Student: Which surface of the target, a DUF1653 domain-containing protein, does this 92-residue minibinder cover?

Target: MVKLGKYQHFKGNYYQVLHLARHSESEEYLVVYHAEDKKNDIWVRPLEMFNETIVRNGKSMLRFQFIEE

Starting binder: MKLTAKEVIDLLKDKYKIEKVKSYGYDIYEVYKKGEKNPKYLFIFDENGEFVSAIALGFSKEKKYSSIDLGKYIFIFEKIGNQYKLIEIKEK

A model of the two together, with the target as the first chain:
């Protein structure tokens, strides 16, 4: 699942998650979001990929970390 | 070009089922082909009703371009990764 709101990408950039949608054919959940400073550049990413963990410097962390609603 | 939610949604409502969701200062409209349980498009407007963007939610993976014809406007999407991004709005 995913909370709507502000996230920080592991590289430090901020994103706003607006909505959780379904792909019309596969019914997979898609996270609808944009970079904080690019409100008209809307992207989607499969929910599983949005919520994935990455390994950096031997430490496991979320690719996108929830900051606030 | 200034597109408003009133104009765009009025053009869509004859052919599509439309459900509105508000999120963080945006009005997001989920646009369904009639009889389908999942939305085909999102149309996104700011709190002033001005157009922000649109997204196509799941066309055939083999197509490079897609469009939705509203009569007065044609919205054209290009496949980029796992989505179709809006690249052009043509006005007749």
């Amino acid at each position: 699942m995913v909370k709507l709101g502000k996230y920080q990408h592991f590289k430090g950039n901020y994103y706003q998650v607006l909505h959780l949608a379904r792909h019309s054919e596969s019914e997979e959940y898609l996270v609808v979001y944009h970079a904080e400073d690019k409100k008209n550049d809307i992207w989607v990413r499969p929910l599983e990929m949005f919520n994935e963990t990455i390994v950096r410097n031997g430490k496991s962390m979320l690719r996108f970390q929830f900051i606030e609603e | 070009m200034k597109l408003t939610a009133k104009e765009v949604i009025d053009l869509l409502k004859d052919k599509y089922k439309i459900e509105k969701v508000k999120s963080y200062g945006y009005d997001i409209y989920e646009v369904y082909k009639k009889g389908e349980k999942n939305p085909k498009y999102l149309f996104i407007f700011d709190e002033n009703g001005e157009f922000v963007s649109a997204i196509a939610l799941g066309f055939s993976k083999e197509k490079k371009y897609s469009s939705i014809d509203l009569g007065k406007y044609i919205f054209i999407f290009e496949k980029i990764g796992n989505q179709y991004k809006l690249i052009e709005i043509k006005e007749k």

Tutor: It covers the target's strand residues around L18, H19, V32 and W43, plus the loops holding S24 and I42. Nothing here is measured in a lab: both structures and outcomes are computed. Each trial is compared with the parent, the best design so far.

Student: Binder V52, on a strand, rests against target N40. Is V52I predicted to sacrifice binding strength?

Tutor: No, predicted strength is preserved, and the parent stays. The isoleucine touches target K39 instead, so this spot seems to tolerate an extra carbon without profiting from it.

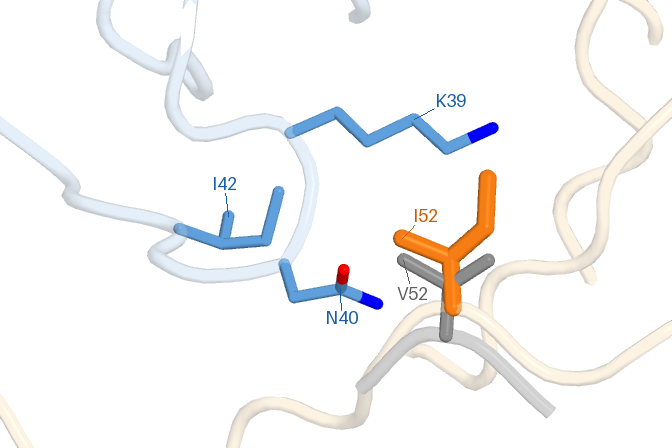
V52I is shown with target K39, N40 and I42, with the old side chain gray, the new one orange and target residues blue. Here and below, any dashes link polar atoms that lie close in one sampled model; the text counts only contacts that most of the models share.

Student: Binder loop residue K37 forms a salt bridge with target E27, and strand residue I44 touches target I42. Does K37I+I44V improve modelled binding, or is it a liability?

Tutor: It's a predicted liability and is dropped. The valine still reaches target I42, but the new isoleucine has no lasting partner. Losing the charge pair may be the cost, though neither change is tested alone.

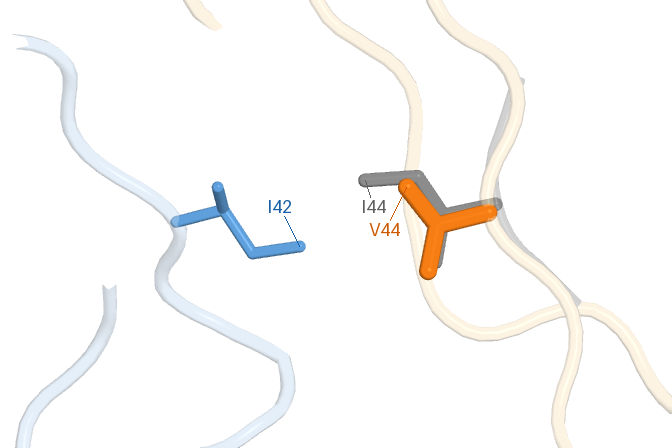
I44V is shown with target I42.

Student: Binder S53, on a strand, only grazes target N40 and I42. Would S53D count as affinity-maturing in the predictions?

Tutor: No, computed affinity stays flat, so the parent stands. The aspartate meets target I42 and hydrogen-bonds to its backbone, but also sits near the negative target D41. Attraction and repulsion may cancel.

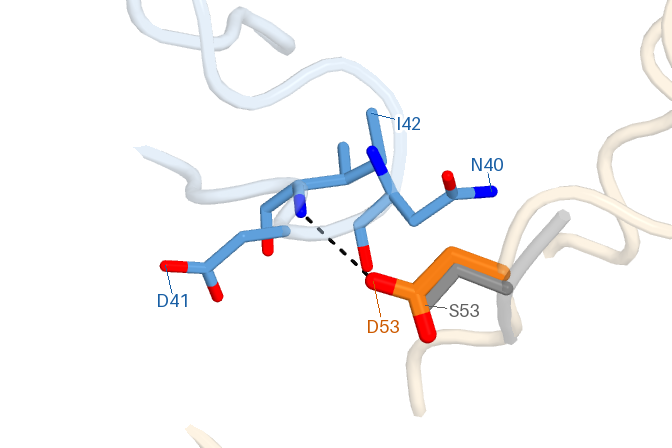
S53D is shown with target N40, D41 and I42.

Student: Binder strand residue I80 lies against target W43. Is the I80K variant expected to bind more strongly?

Tutor: Yes, it's predicted to be stronger and becomes the parent. Yet the lysine makes no persistent target contact, and binder G58 loses a hydrogen bond to target S24. The contacts don't explain this gain.

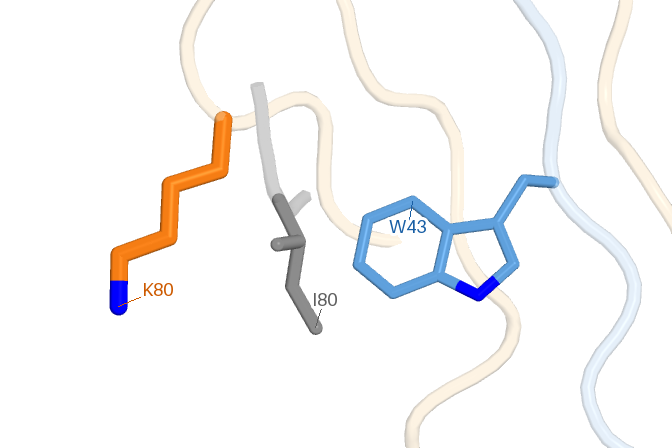
I80K is shown with target W43.

Student: Binder K37 pairs with target E27, while strand residue K85 pairs with target D41 and hydrogen-bonds to the backbone of target I42. Does K37R+K85R sacrifice predicted strength?

Tutor: Yes, modelled strength is sacrificed, and both lysines stay. The arginines keep those interactions, and R85 also touches target W43. The contacts reveal no cause, but preserving charge is evidently no guarantee.

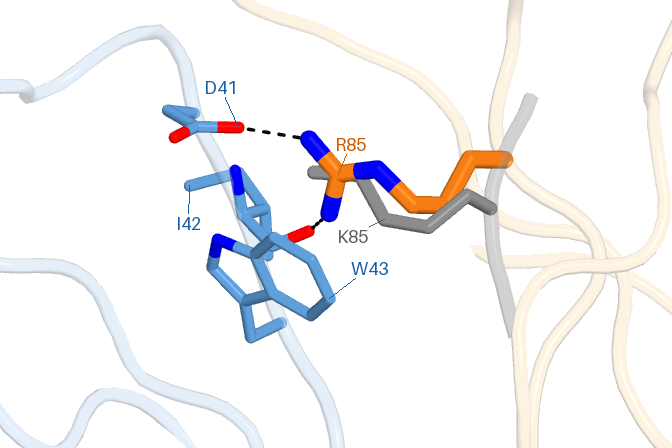
K85R is shown with target D41, I42 and W43.

Student: Binder loop residue F59 hydrogen-bonds through its backbone to target H23, and K85 holds target D41 and I42. Is F59Y+K85R a predicted improvement or a liability?

Tutor: It's a liability in the model, and is set aside. The old bonds survive, while the tyrosine leans on target H23 and the arginine on target W43. K85R is common to this pair and the previous one, which makes it a suspect without isolating it.

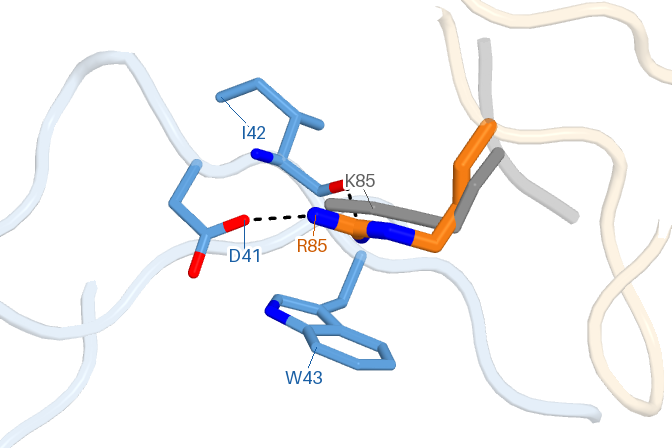
K85R is shown with target D41, I42 and W43.

Student: Binder Q83, on a strand, sits against target W43. Would Q83E be expected to mature affinity?

Tutor: No, it sharply erodes predicted affinity, so glutamine stays. The glutamate keeps that contact and adds a hydrogen bond to the backbone of target V44, but binder Y24 loses its hold on target L4, G5 and Q16. A negative charge may be unwelcome here, perhaps shifting how the binder sits.

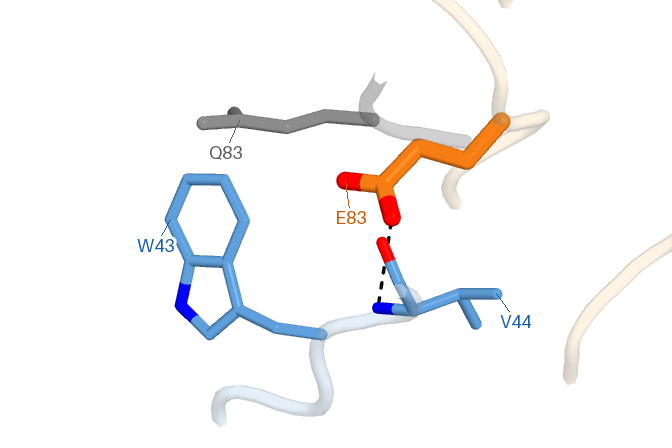
Q83E is shown with target W43 and V44.

Student: Binder loop residue N82 touches target P46. Is the N82T variant a stronger binder in the model?

Tutor: No, it's predicted to be far weaker, and the parent is retained. The threonine has no stable target contact, binder Y24 loses its bond to target L4, and binder Y26 no longer rests on target H34. In this background, the change seems to disturb distant parts of the interface.

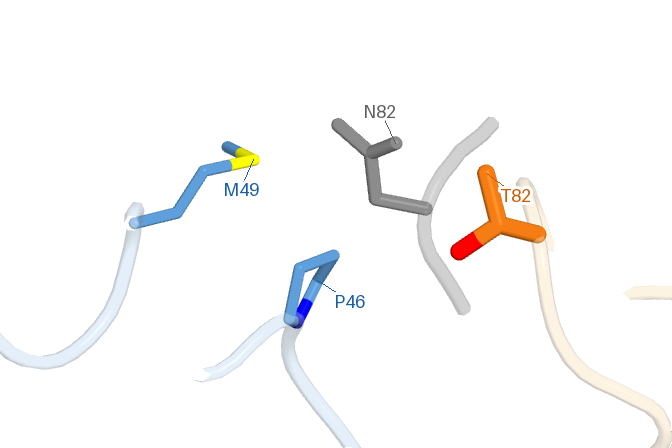
N82T is shown with target P46 and M49.

Student: Binder F59 has that backbone bond to target H23. Does F59I sacrifice computed binding strength?

Tutor: Yes, predicted strength falls, so phenylalanine stays. The isoleucine only brushes target H23, and the bond is gone. A side chain that branches close to the backbone may alter the loop's shape.

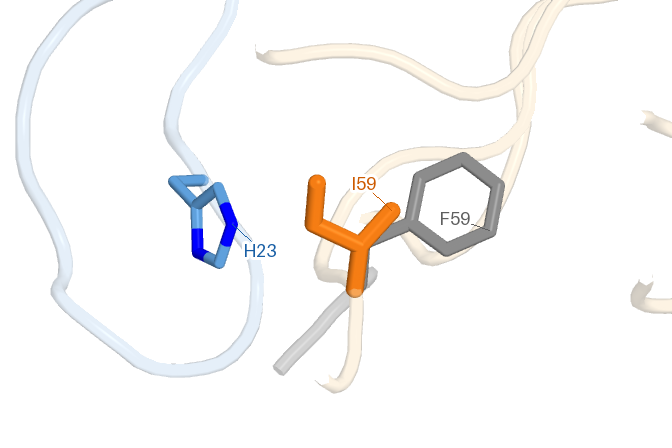
F59I is shown with target H23.

Student: Binder loop residue P39 skims target R22 and S24, and N82 touches target P46. Does P39A+N82T help predicted binding or hurt it?

Tutor: It improves predicted binding, and both changes join I80K in the parent. The alanine still only skims its neighbours, the threonine now rests on target P46, and binder N38 gains a hydrogen bond to target E27. Removing proline may let that loop settle differently. Since N82T alone fares so poorly, its effect appears to depend on position 39, and P39A is never tested by itself.

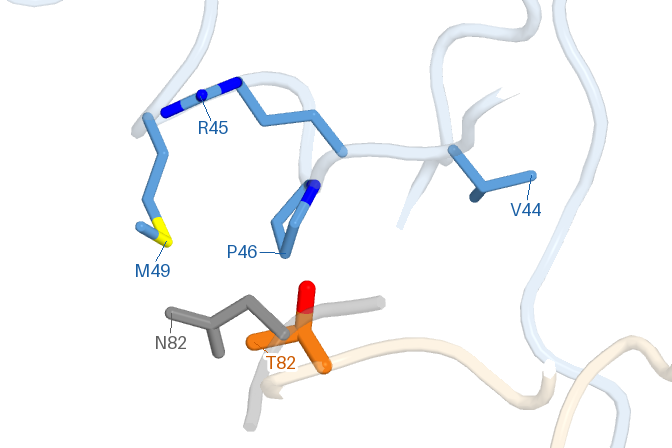
N82T is shown with target V44, R45, P46 and M49.

Student: Binder loop residue N48 has no regular contact with the target. Would N48K be affinity-maturing, as modelled?

Tutor: No, expected affinity stays flat, and the parent is unchanged. The lysine finds no partner either, probably because it lies outside the interface.

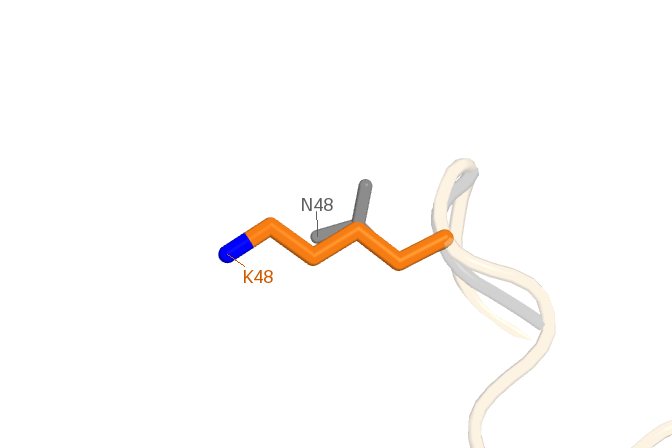
N48K is shown with no target residue near enough to draw.

Student: Binder N38, in a loop, touches target S24 and hydrogen-bonds to target E27. Is the N38T variant predicted to be stronger?

Tutor: No, it's a much weaker binder in the model and is discarded. The threonine bonds to the backbone of target S24 but not to E27, and binder Y24 loses several contacts. Asparagine's longer reach may be what secures this loop.

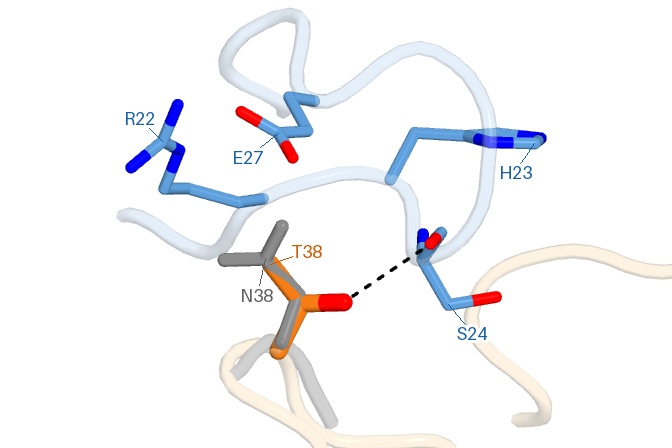
N38T is shown with target R22, H23, S24 and E27.

Student: Binder loop residue Y24 lies against target L4, G5, Q16, L18 and E69, and hydrogen-bonds to the L4 backbone. Does Y24E sacrifice modelled strength?

Tutor: Yes, predicted strength drops, so tyrosine stays. The glutamate holds on to nothing, and binder Y26 loses contacts with target H34 and K39. A broad ring probably suits this patch better than an acid, especially near the negative target E69.

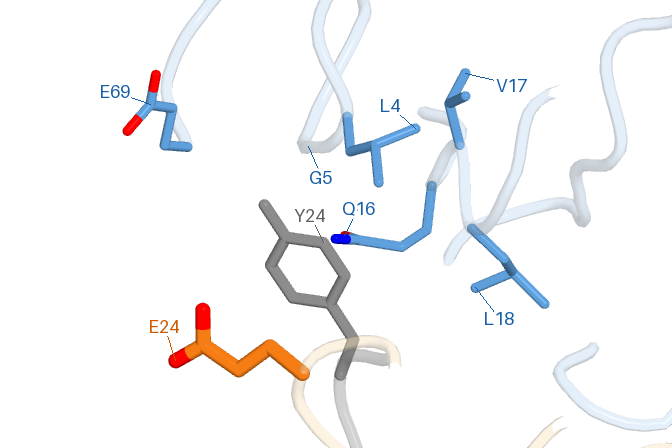
Y24E is shown with target L4, G5, Q16, V17, L18 and E69.

Student: Binder Y24 covers that patch, while loop residue L57 touches target A21 and bonds backbone to backbone with target S24. Is Y24N+L57S a computed improvement or a liability?

Tutor: It's a large predicted liability and isn't kept. The asparagine makes only a hydrogen bond to target Q16, and the serine keeps the backbone bond but leaves target A21. Both changes remove nonpolar surface, a plausible cause, though their shares can't be separated.

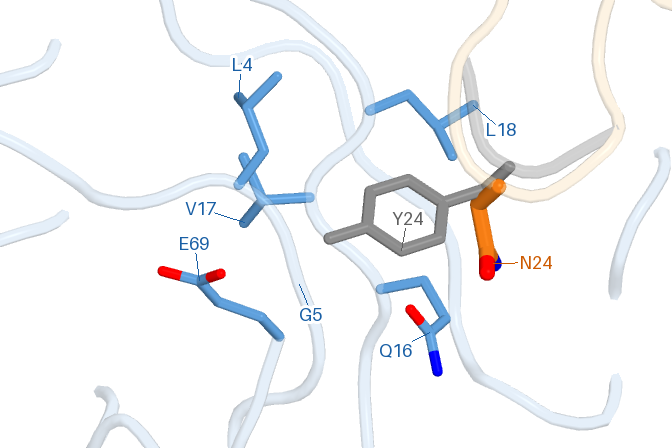
Y24N is shown with target L4, G5, Q16, V17, L18 and E69.

Student: Binder strand residue I55 nestles against target I42 and V44, and T82 against target P46. Would I55V+T82V mature predicted affinity?

Tutor: No, modelled affinity stays level, and the parent remains. Both valines keep those contacts and V82 also reaches target M49, while binder Y26 loses some of its own. Similar branched shapes seem to be tolerated, at least together.

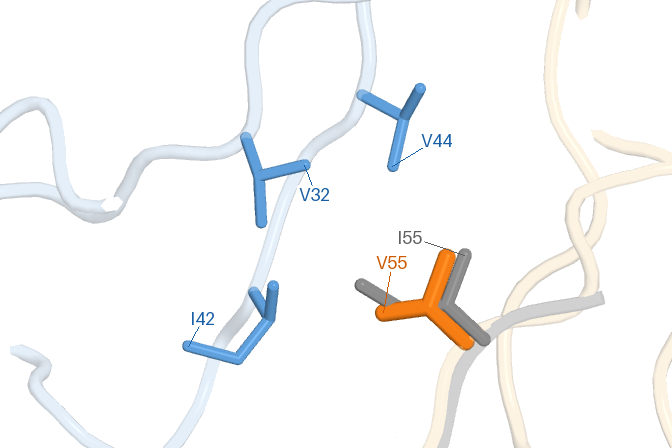
I55V is shown with target V32, I42 and V44.

Student: Binder strand residue K40 touches target S24 and forms a salt bridge with target E25, while S53 now touches target I42. Is the K40P+S53L variant expected to be stronger?

Tutor: No, it's far weaker in the prediction and is dropped. The leucine still meets target I42, but the proline merely grazes target R22, and the bond from binder N38 to target E27 disappears. Proline removes a charge and a backbone hydrogen-bond donor, so it could upset the strand, although the bulkier leucine may contribute too.

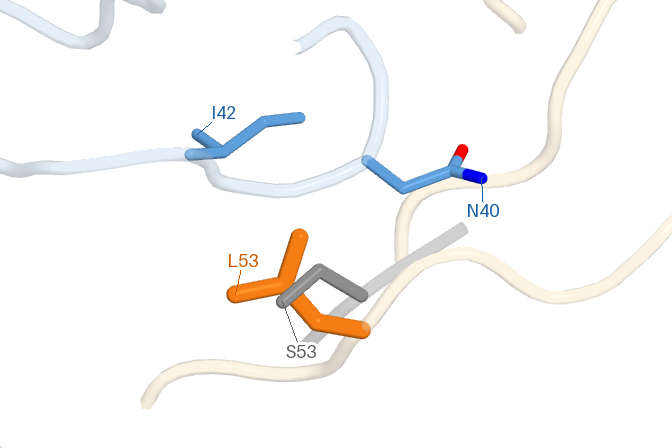
S53L is shown with target N40 and I42.

Student: Binder strand residue L42 lies against target H19 and V32, and I55 against target I42 and V44. Does L42I+I55L sacrifice predicted strength?

Tutor: Yes, computed strength falls steeply, so neither is kept. The leucine at 55 retains its partners, but the isoleucine at 42 loses target H19, and binder Y24 and Y26 shed contacts. These swaps only move a branch point, suggesting that shape matters in this central patch as well as hydrophobicity.

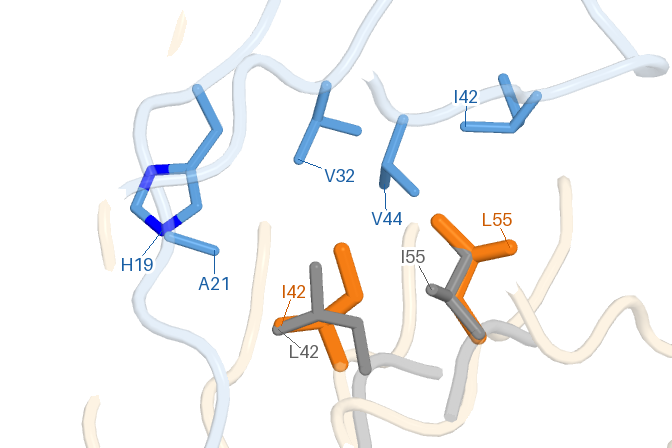
L42I+I55L is shown with target H19, A21, V32, I42 and V44.

Student: Which design comes out best overall?

Tutor: The one carrying P39A+I80K+N82T. Its interface is confidently modelled, and it's predicted to bind far better than the start.

Final binder: MKLTAKEVIDLLKDKYKIEKVKSYGYDIYEVYKKGEKNAKYLFIFDENGEFVSAIALGFSKEKKYSSIDLGKYIFIFEKKGTQYKLIEIKEK

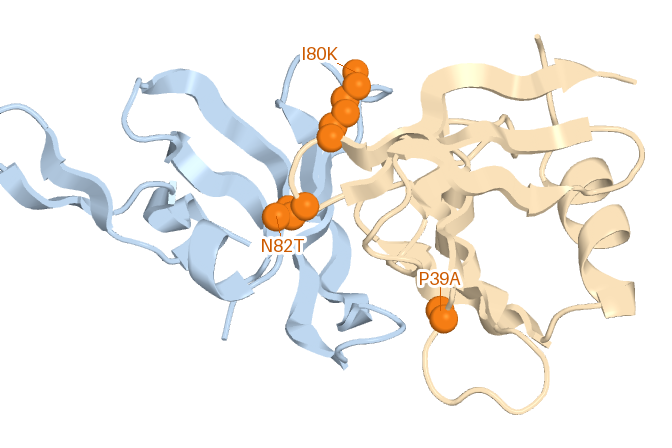
The whole final complex is shown with the target pale blue, the binder pale orange and the side chains that differ from the start as orange spheres.

Student: So what does this target want from a binder?

Tutor: The predictions favor a nonpolar centre with polar contacts around it. Binder L42, I55 and L57 cover target H19, A21, V32, I42 and V44, with leucine at 42 and isoleucine or valine at 55 in the better designs. Binder Y24 supplies a ring for the patch around target L4, and Y26 another for target L18 and H34.

At the edges, the predictions favor binder lysines at 37, 40 and 85 facing target E27, E25 and D41, though those positions are changed only in pairs. They also favor binder N38 for target E27, neutral Q83 beside target W43, and phenylalanine over isoleucine at 59. Lysine at 80 helps for unclear reasons, as does alanine at 39 together with threonine at 82.

The changes to avoid are acids at binder positions 24 and 83, threonine at 38, and threonine at 82 while proline remains at 39. Arginine at 85 and proline at 40 are suspect, though neither is isolated.